Side-chain changes in a minibinder against a CheW-like protein

The target, a CheW-like domain-containing protein from the Solemya velum gill symbiont: MSSKDPVRTLVLPLQGATAVLPQAGIAEIVSFSETEAIERPQGEIEILGLIDWHQFSVPVIALESVVGRPFGEPGAKAKVAICNALDNSQQHPAIGIVLESVPRVLVVEDGRRLPAAQEKSEFALSSRHQGDLVWIPDMEKIGHSVNQQLALD

The starting minibinder, 67 residues long: MEEKLKKRLKKLEKEVKENKVDDMLKEQLSRGIKAFRRAIKKKDYKRAEKALEIMFGLVRLEAKLFN

Computed backbone of the complex, before any changes:
Amino acid sequence: MSSKDPVRTLVLPLQGATAVLPQAGIAEIVSFSETEAIERPQGEIEILGLIDWHQFSVPVIALESVVGRPFGEPGAKAKVAICNALDNSQQHPAIGIVLESVPRVLVVEDGRRLPAAQEKSEFALSSRHQGDLVWIPDMEKIGHSVNQQLALD
Amino acid sequence: MEEKLKKRLKKLEKEVKENKVDDMLKEQLSRGIKAFRRAIKKKDYKRAEKALEIMFGLVRLEAKLFN
């Protein structure tokens, strides 16, 4: 197994931005309508509410806020990607990312290497795939921040 | 099972060096490797394997999108 093998990913459509994660890191896609709103906790990451998913209380976040994009009211087709953080020692080891629509599978293969994207975020890497800006969120750092924000409440 | 998973971790570490991964990814992987080792210590091999799958995916995705 080498870095030349294709990588199966999910393309996560945000409002005015695109995120990509390895498929292995995403447990399930559910409807945003399952989210129960909470009072807004203070912090760097916009937390919209919680989903009761199996035996976990999963915080649902708007990733747009940490990649420098505006976030509006979720539409009728909004989904949530339930993502596993690697660190499962926290109160909320899974984090939901609100999506504007259904994600799609993308198999990333070797191709033309392009310069790194100029856009910066504390919580995500930016790059280009076939000319389009994409973000690879750091779910460990995001999960840690979300758990800290909720613990203050 | 544990021996096979530990061999795969060494392979991951080799790929991290070969691909000259971004510092943010290195920090993320450091946390992931700690989570892997905790899972091994608790004999939670399903979680250890999942951690490796995610980390390999991240390293290889970054390698395909960056130099």

In the starting model, the binder's third helix lay across a largely hydrophobic target surface formed by Val20, Pro22, Leu86, Val108 and Ile136, and also met the target's N-terminal tail. Its second helix faced the target's acidic Asp87, Asp138 and Glu140. All structures here were computed, and every verdict on binding came from a prediction of interface quality, not a measurement. Throughout, changed residues belong to the binder, and the partners they touch belong to the target.

1. The first variant had valine in place of Ala35, which rested on Leu86, and histidine in place of Glu62, which grazed Leu125. It scored below the starting design. Val35 reached Asp87 as well, while His62 stayed peripheral. The binder's Gln28 and Arg31 lost contact with Glu140, so the second helix may have sat less comfortably.

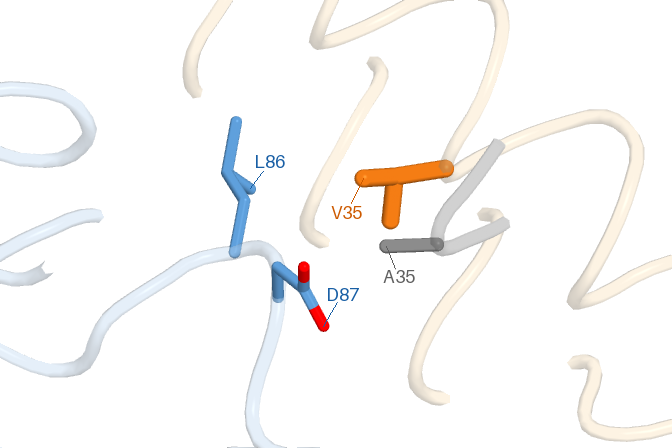
Valine (orange) in place of Ala35 (gray), with the target's Leu86 and Asp87 in blue. Only one of the repeated predictions is pictured each time, with dashes for its possible hydrogen bonds; the discussion ignores those that don't recur across predictions.

2. Leucine went in place of both Ile54, which touched Ala24, Gly25 and Leu86, and Lys64, which hydrogen-bonded to the tail's backbone and formed a salt bridge with Asp110. The predicted effect was negative. Leu54 traded Ala24 for Pro22. Leu64 still lay against Val108 but could make none of lysine's polar bonds, a plausible cost.

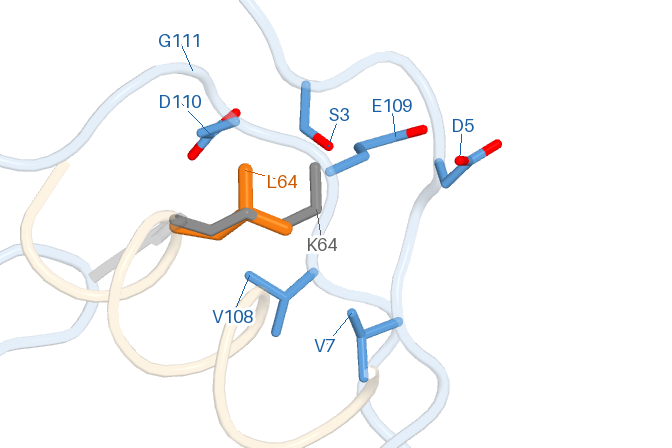
Leucine in place of Lys64, near the target's Ser3, Val7, Val108 and Asp110.

3. Tyrosine was put in place of Glu53, which brushed Ala24, and valine in place of Leu61, which nestled among Thr9, Val20, Val108 and Ile136. This variant scored below the start. Tyr53 settled against Ala24, but Val61 no longer reached Val20, suggesting that the shorter side chain underfilled this hydrophobic patch.

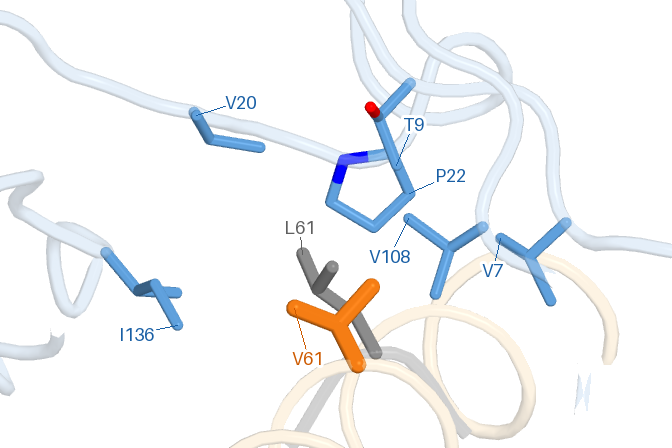
Valine in place of Leu61, with the target's Thr9, Val20, Val108 and Ile136.

4. Next came leucine in place of Glu15, lightly touching Ser2 and Ser3, and methionine in place of Ile54, beside Ala24, Gly25 and Leu86. Together they had a negative predicted effect. Leu15 made no lasting contact, and Met54 exchanged Ala24 for Pro22, as leucine had. Isoleucine's branching near the backbone may fit this spot better.

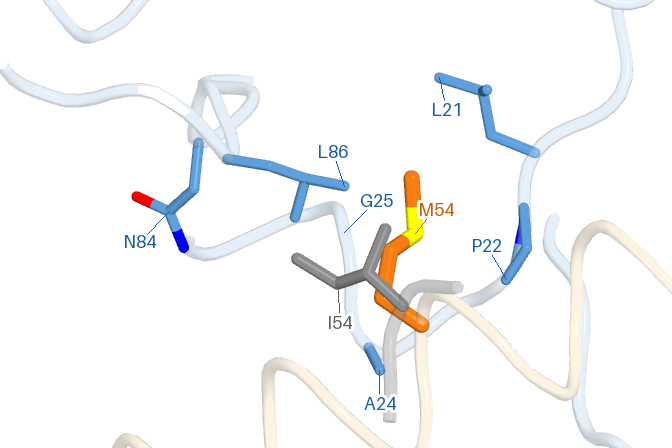
Methionine in place of Ile54, with the target's Pro22, Ala24, Gly25 and Leu86.

5. This variant carried glutamate in place of Arg38, the salt-bridge partner of Asp87, and proline in place of Leu61, on the patch around Val20. It scored below the start. The binder shifted, the bridge disappeared, and Pro61 only skimmed Val108 and Arg113. Either the charge reversal or proline's tendency to disrupt helices could have been responsible.

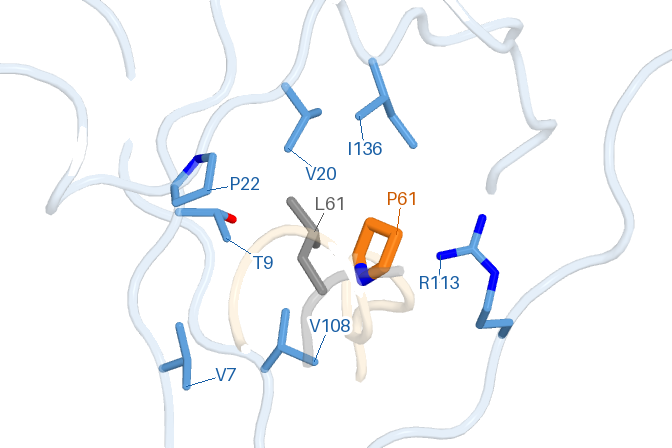
Proline in place of Leu61, with the target's Val20, Val108, Arg113 and Ile136.

6. Methionine went in place of Arg8, which had no persistent partner, and asparagine in place of Phe66, which lay on Ala116 and Leu125 through Ser127. The variant scored far above the start and became the best design so far, carrying both changes forward. Met8 remained off the interface, while Asn66 hydrogen-bonded to Ser127 and the binder's Asn67 gained a backbone-to-backbone bond with Arg113. A small polar residue may have let the helix end settle, although the two changes were not tested separately.

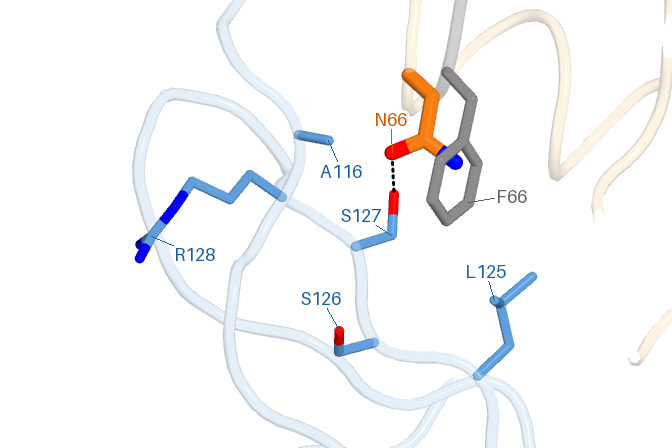
Asparagine in place of Phe66, with the target's Ala116 and Leu125 through Arg128.

7. Glycine was tried in place of Lys20, a loop residue without a regular partner, along with leucine in place of Ala51, which just reached Leu86. The predicted effect was strongly negative. Gly20 made a backbone hydrogen bond to Arg113 and Leu51 pressed on Leu86, but the binder moved and its Met55 lost Leu86. A looser loop or the added bulk might have disturbed the fit.

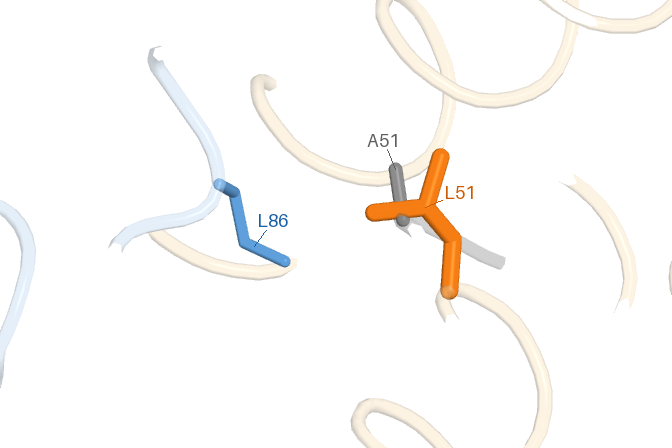
Leucine in place of Ala51, beside the target's Leu86.

8. Phenylalanine went in place of both Gly57, which grazed Val7 and Pro22, and Lys64, which linked the tail and Asp110. The result scored below the best design so far. Phe57 spread across the patch around Val20, the binder repositioned, and Phe64 had no stable contact. The ring at 57 probably wedged the helix out of its former seat.

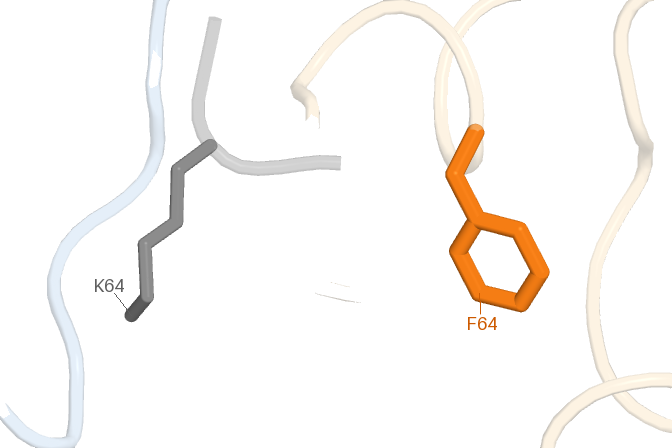
Phenylalanine in place of Lys64, with the old binder laid onto the new pose and no target residue close enough to draw.

9. Leucine in place of Ala51, at the edge of Leu86, was combined with phenylalanine in place of Asn66, which bonded to Ser127. The predicted effect was negative. Leu51 met Leu86 and Phe66 covered Leu125 through Ser127, but the binder's Asn67 lost its backbone pairing with Arg113, and its Lys64 lost the salt bridge. This fitted a preference for asparagine at 66, though Leu51 may have contributed.

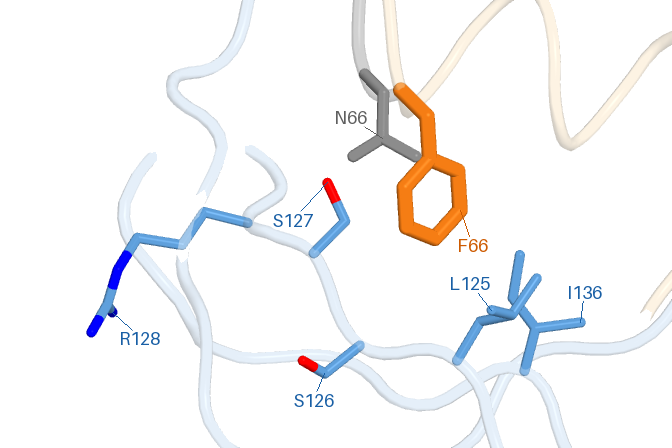
Phenylalanine in place of Asn66, with the target's Leu125 through Arg128 and Ile136.

10. Serine went in place of Asp22, which leaned on Leu125, and lysine in place of Arg31, which touched Glu140. Scoring above the best design so far, this variant took over that role, and both changes were kept. Ser22 only brushed Leu125, while Lys31 kept a positive charge against Glu140. The contacts did not explain the gain.

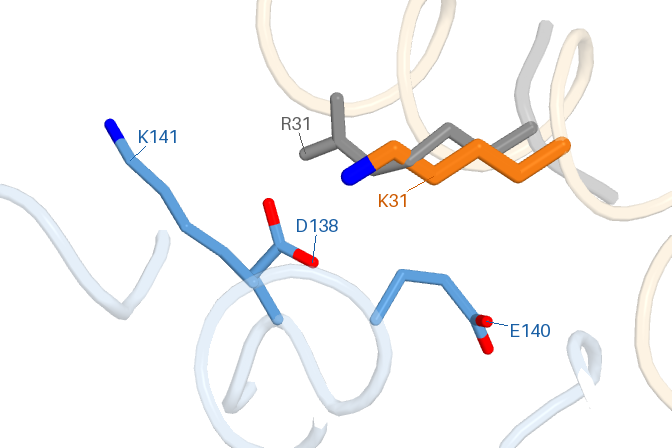
Lysine in place of Arg31, with the target's Asp138, Glu140 and Lys141.

11. Tyrosine in place of Asn19 and glycine in place of Lys20 altered two loop positions that had no lasting target contact. The variant scored below the best design so far. Tyr19 hydrogen-bonded to Ser3 and Gly20 found no partner, while the binder's Lys11 lost its bond to Met1 and its Leu61 lost Val108. Those losses may have outweighed the new bond.

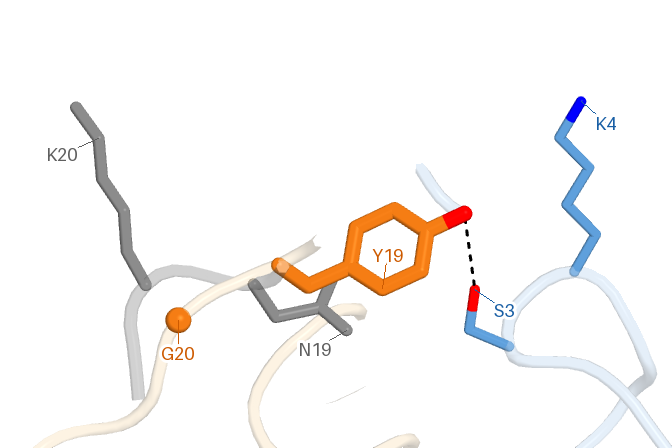
Tyrosine in place of Asn19 and glycine in place of Lys20, near the target's Ser3 and Lys4.

12. Isoleucine was put in place of Leu61, on the patch between Val20 and Val108, and alanine in place of Lys64, bonded to the tail and Asp110. The predicted effect was large and negative. Ile61 left Val108 for Leu21 and Pro22, and Ala64 touched Val108 and Arg113 without polar bonds. Altering neighboring turns of the helix together may have compounded the cost.

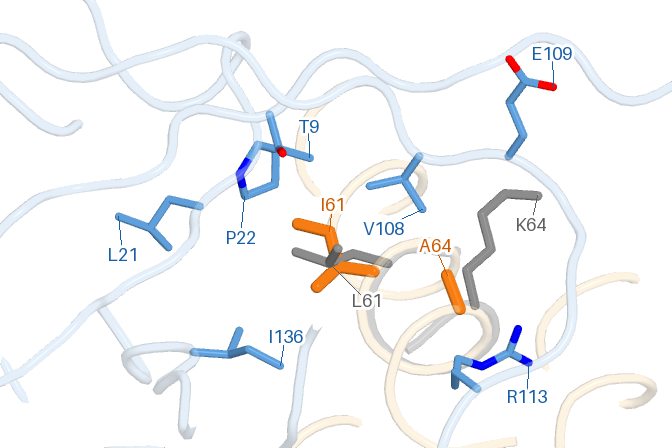
Isoleucine in place of Leu61 and alanine in place of Lys64, with the target's Leu21, Pro22, Val108 and Arg113.

13. This variant had histidine in place of Glu15, which skimmed Ser3, and glutamate in place of Lys31, against Glu140. It scored below the best design so far. His15 remained marginal. Glu31 touched Glu140 and His144 and came close to Asp87, so repulsion from this acidic surface was a likely factor.

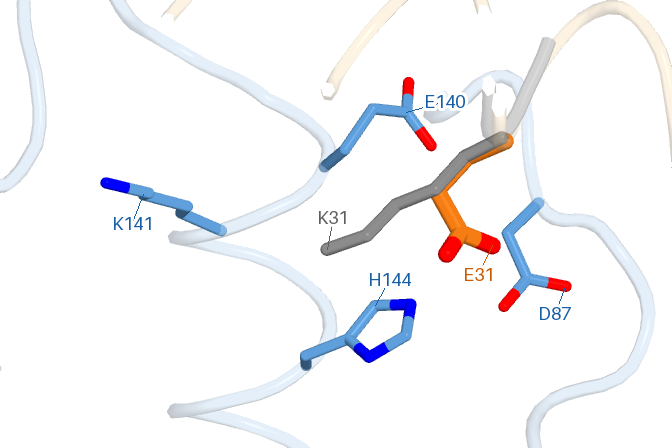
Glutamate in place of Lys31, with the target's Asp87, Glu140, Lys141 and His144.

14. Serine in place of Glu62, in faint contact with Leu125, accompanied alanine in place of Lys64, the link to the tail and Asp110. Their predicted effect was negative. Ser62 grazed Ile136, and Ala64 scarcely reached Val108 and Glu109. Losing lysine's reach and charge seemed the likelier cause.

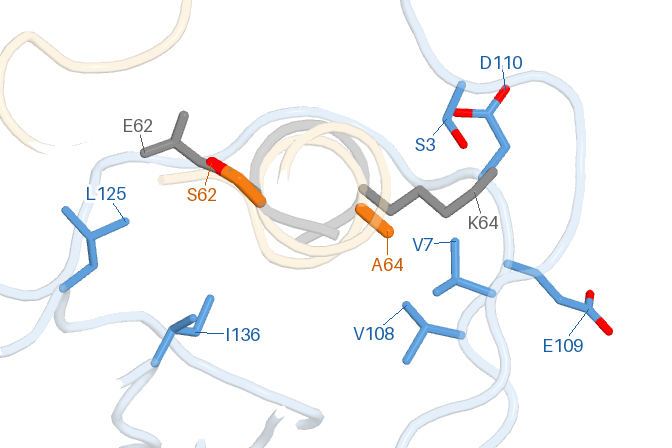
Serine in place of Glu62 and alanine in place of Lys64, with the target's Val108, Asp110, Leu125 and Ile136.

15. Alanine in place of Lys64, with its bonds to the tail and Asp110, was next paired with leucine in place of Ala51, which brushed Leu86. The variant scored about level with the best design so far and was not kept. Ala64 again made little contact, but Leu51 rested on Leu86 and the binder's Arg47 bonded to that residue's backbone. These gains may have offset the loss, although both earlier variants containing Leu51 had scored below their parent.

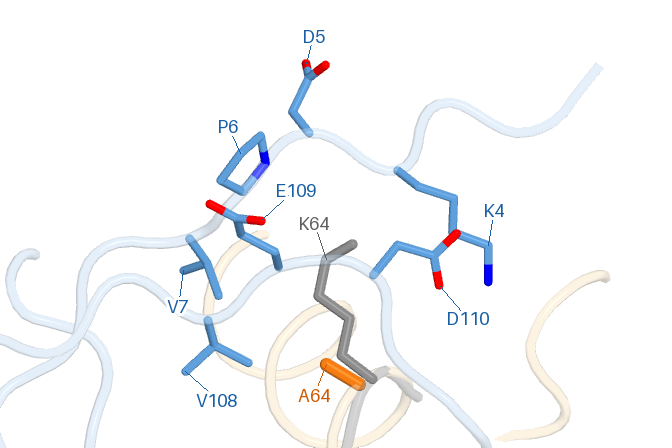
Alanine in place of Lys64, with the target's Lys4 through Val7 and Val108 through Asp110.

16. Valine went in place of Phe56, which touched Met1, and phenylalanine in place of Arg60, which hydrogen-bonded to the backbone of Met1 and Ser2. The predicted effect was negative. Val56 kept Met1, while Phe60 lay among Val7, Val108, Asp110 and Arg113 in a shifted pose. The new packing apparently did not repay the lost hydrogen bonds and the displacement.

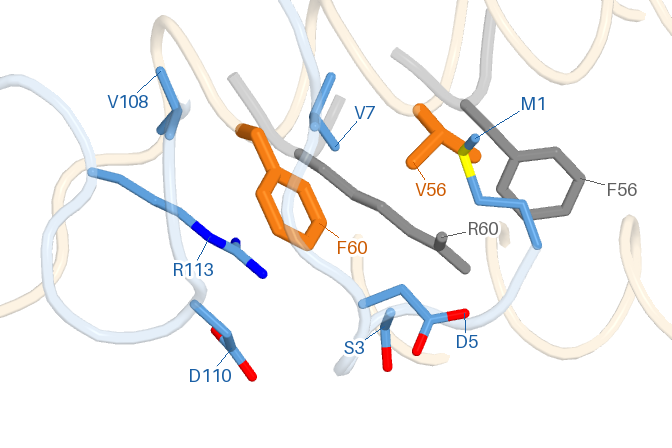
Valine in place of Phe56 and phenylalanine in place of Arg60, with the target's Met1, Val7, Val108 and Arg113.

17. Methionine was tried in place of Leu61, on the patch around Val20, with glutamate in place of Leu65, which touched Val108, Ser127 and His129. The predicted effect was roughly neutral, and neither change was kept. The binder moved, leaving Glu65 without a steady partner. Met61 touched Val20, Pro22 and Ile136 and paired its backbone with Leu114, so the new arrangement may have compensated.

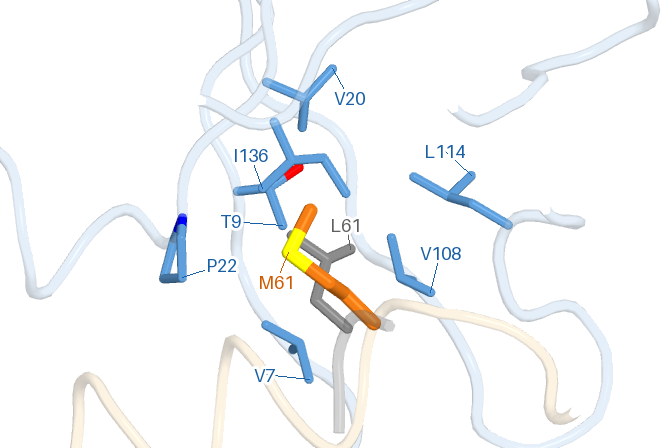
Methionine in place of Leu61, with the target's Val20, Pro22, Leu114 and Ile136.

The best design overall was variant 10, which carried Met8, Ser22, Lys31 and Asn66 and scored far above the start, with a confidently predicted interface: MEEKLKKMLKKLEKEVKENKVSDMLKEQLSKGIKAFRRAIKKKDYKRAEKALEIMFGLVRLEAKLNN

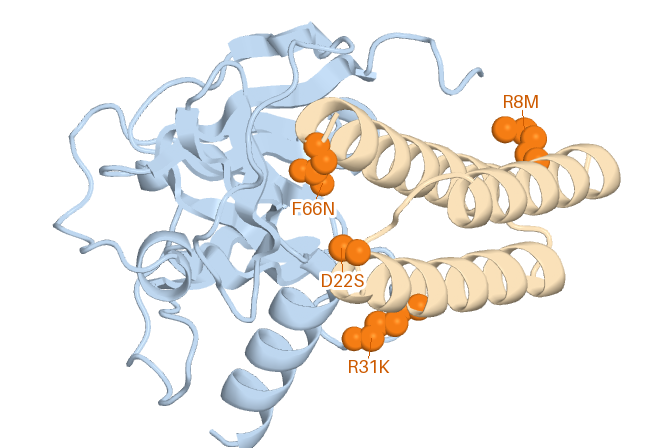
The final complex, with the target pale blue, the binder pale orange and the side chains that differ from the start as orange spheres.

Because changes always came in pairs, preferences at single positions remain inferences. The predictions favored a helix with an aliphatic face: the binder's Ile54, Met55 and Leu58 against the target's Pro22, Ala24, Gly25 and Leu86, and its Leu61 among the target's Thr9, Val20, Val108 and Ile136. Around that face they favored polar side chains, with the binder's Arg60 and Lys64 bonding to the tail's backbone, Lys64 also pairing with Asp110, and Asn66 bonding to Ser127. Positive charges at binder positions 31 and 38 appeared to suit the acidic flank.

In the binder, the predictions argued against glutamate at 31 or 38, valine, isoleucine or proline at 61, leucine or methionine at 54, glycine at 20, and phenylalanine at 57, 60, 64 or 66. Replacing Leu61 or Lys64 at best broke even, and only when other contacts formed alongside.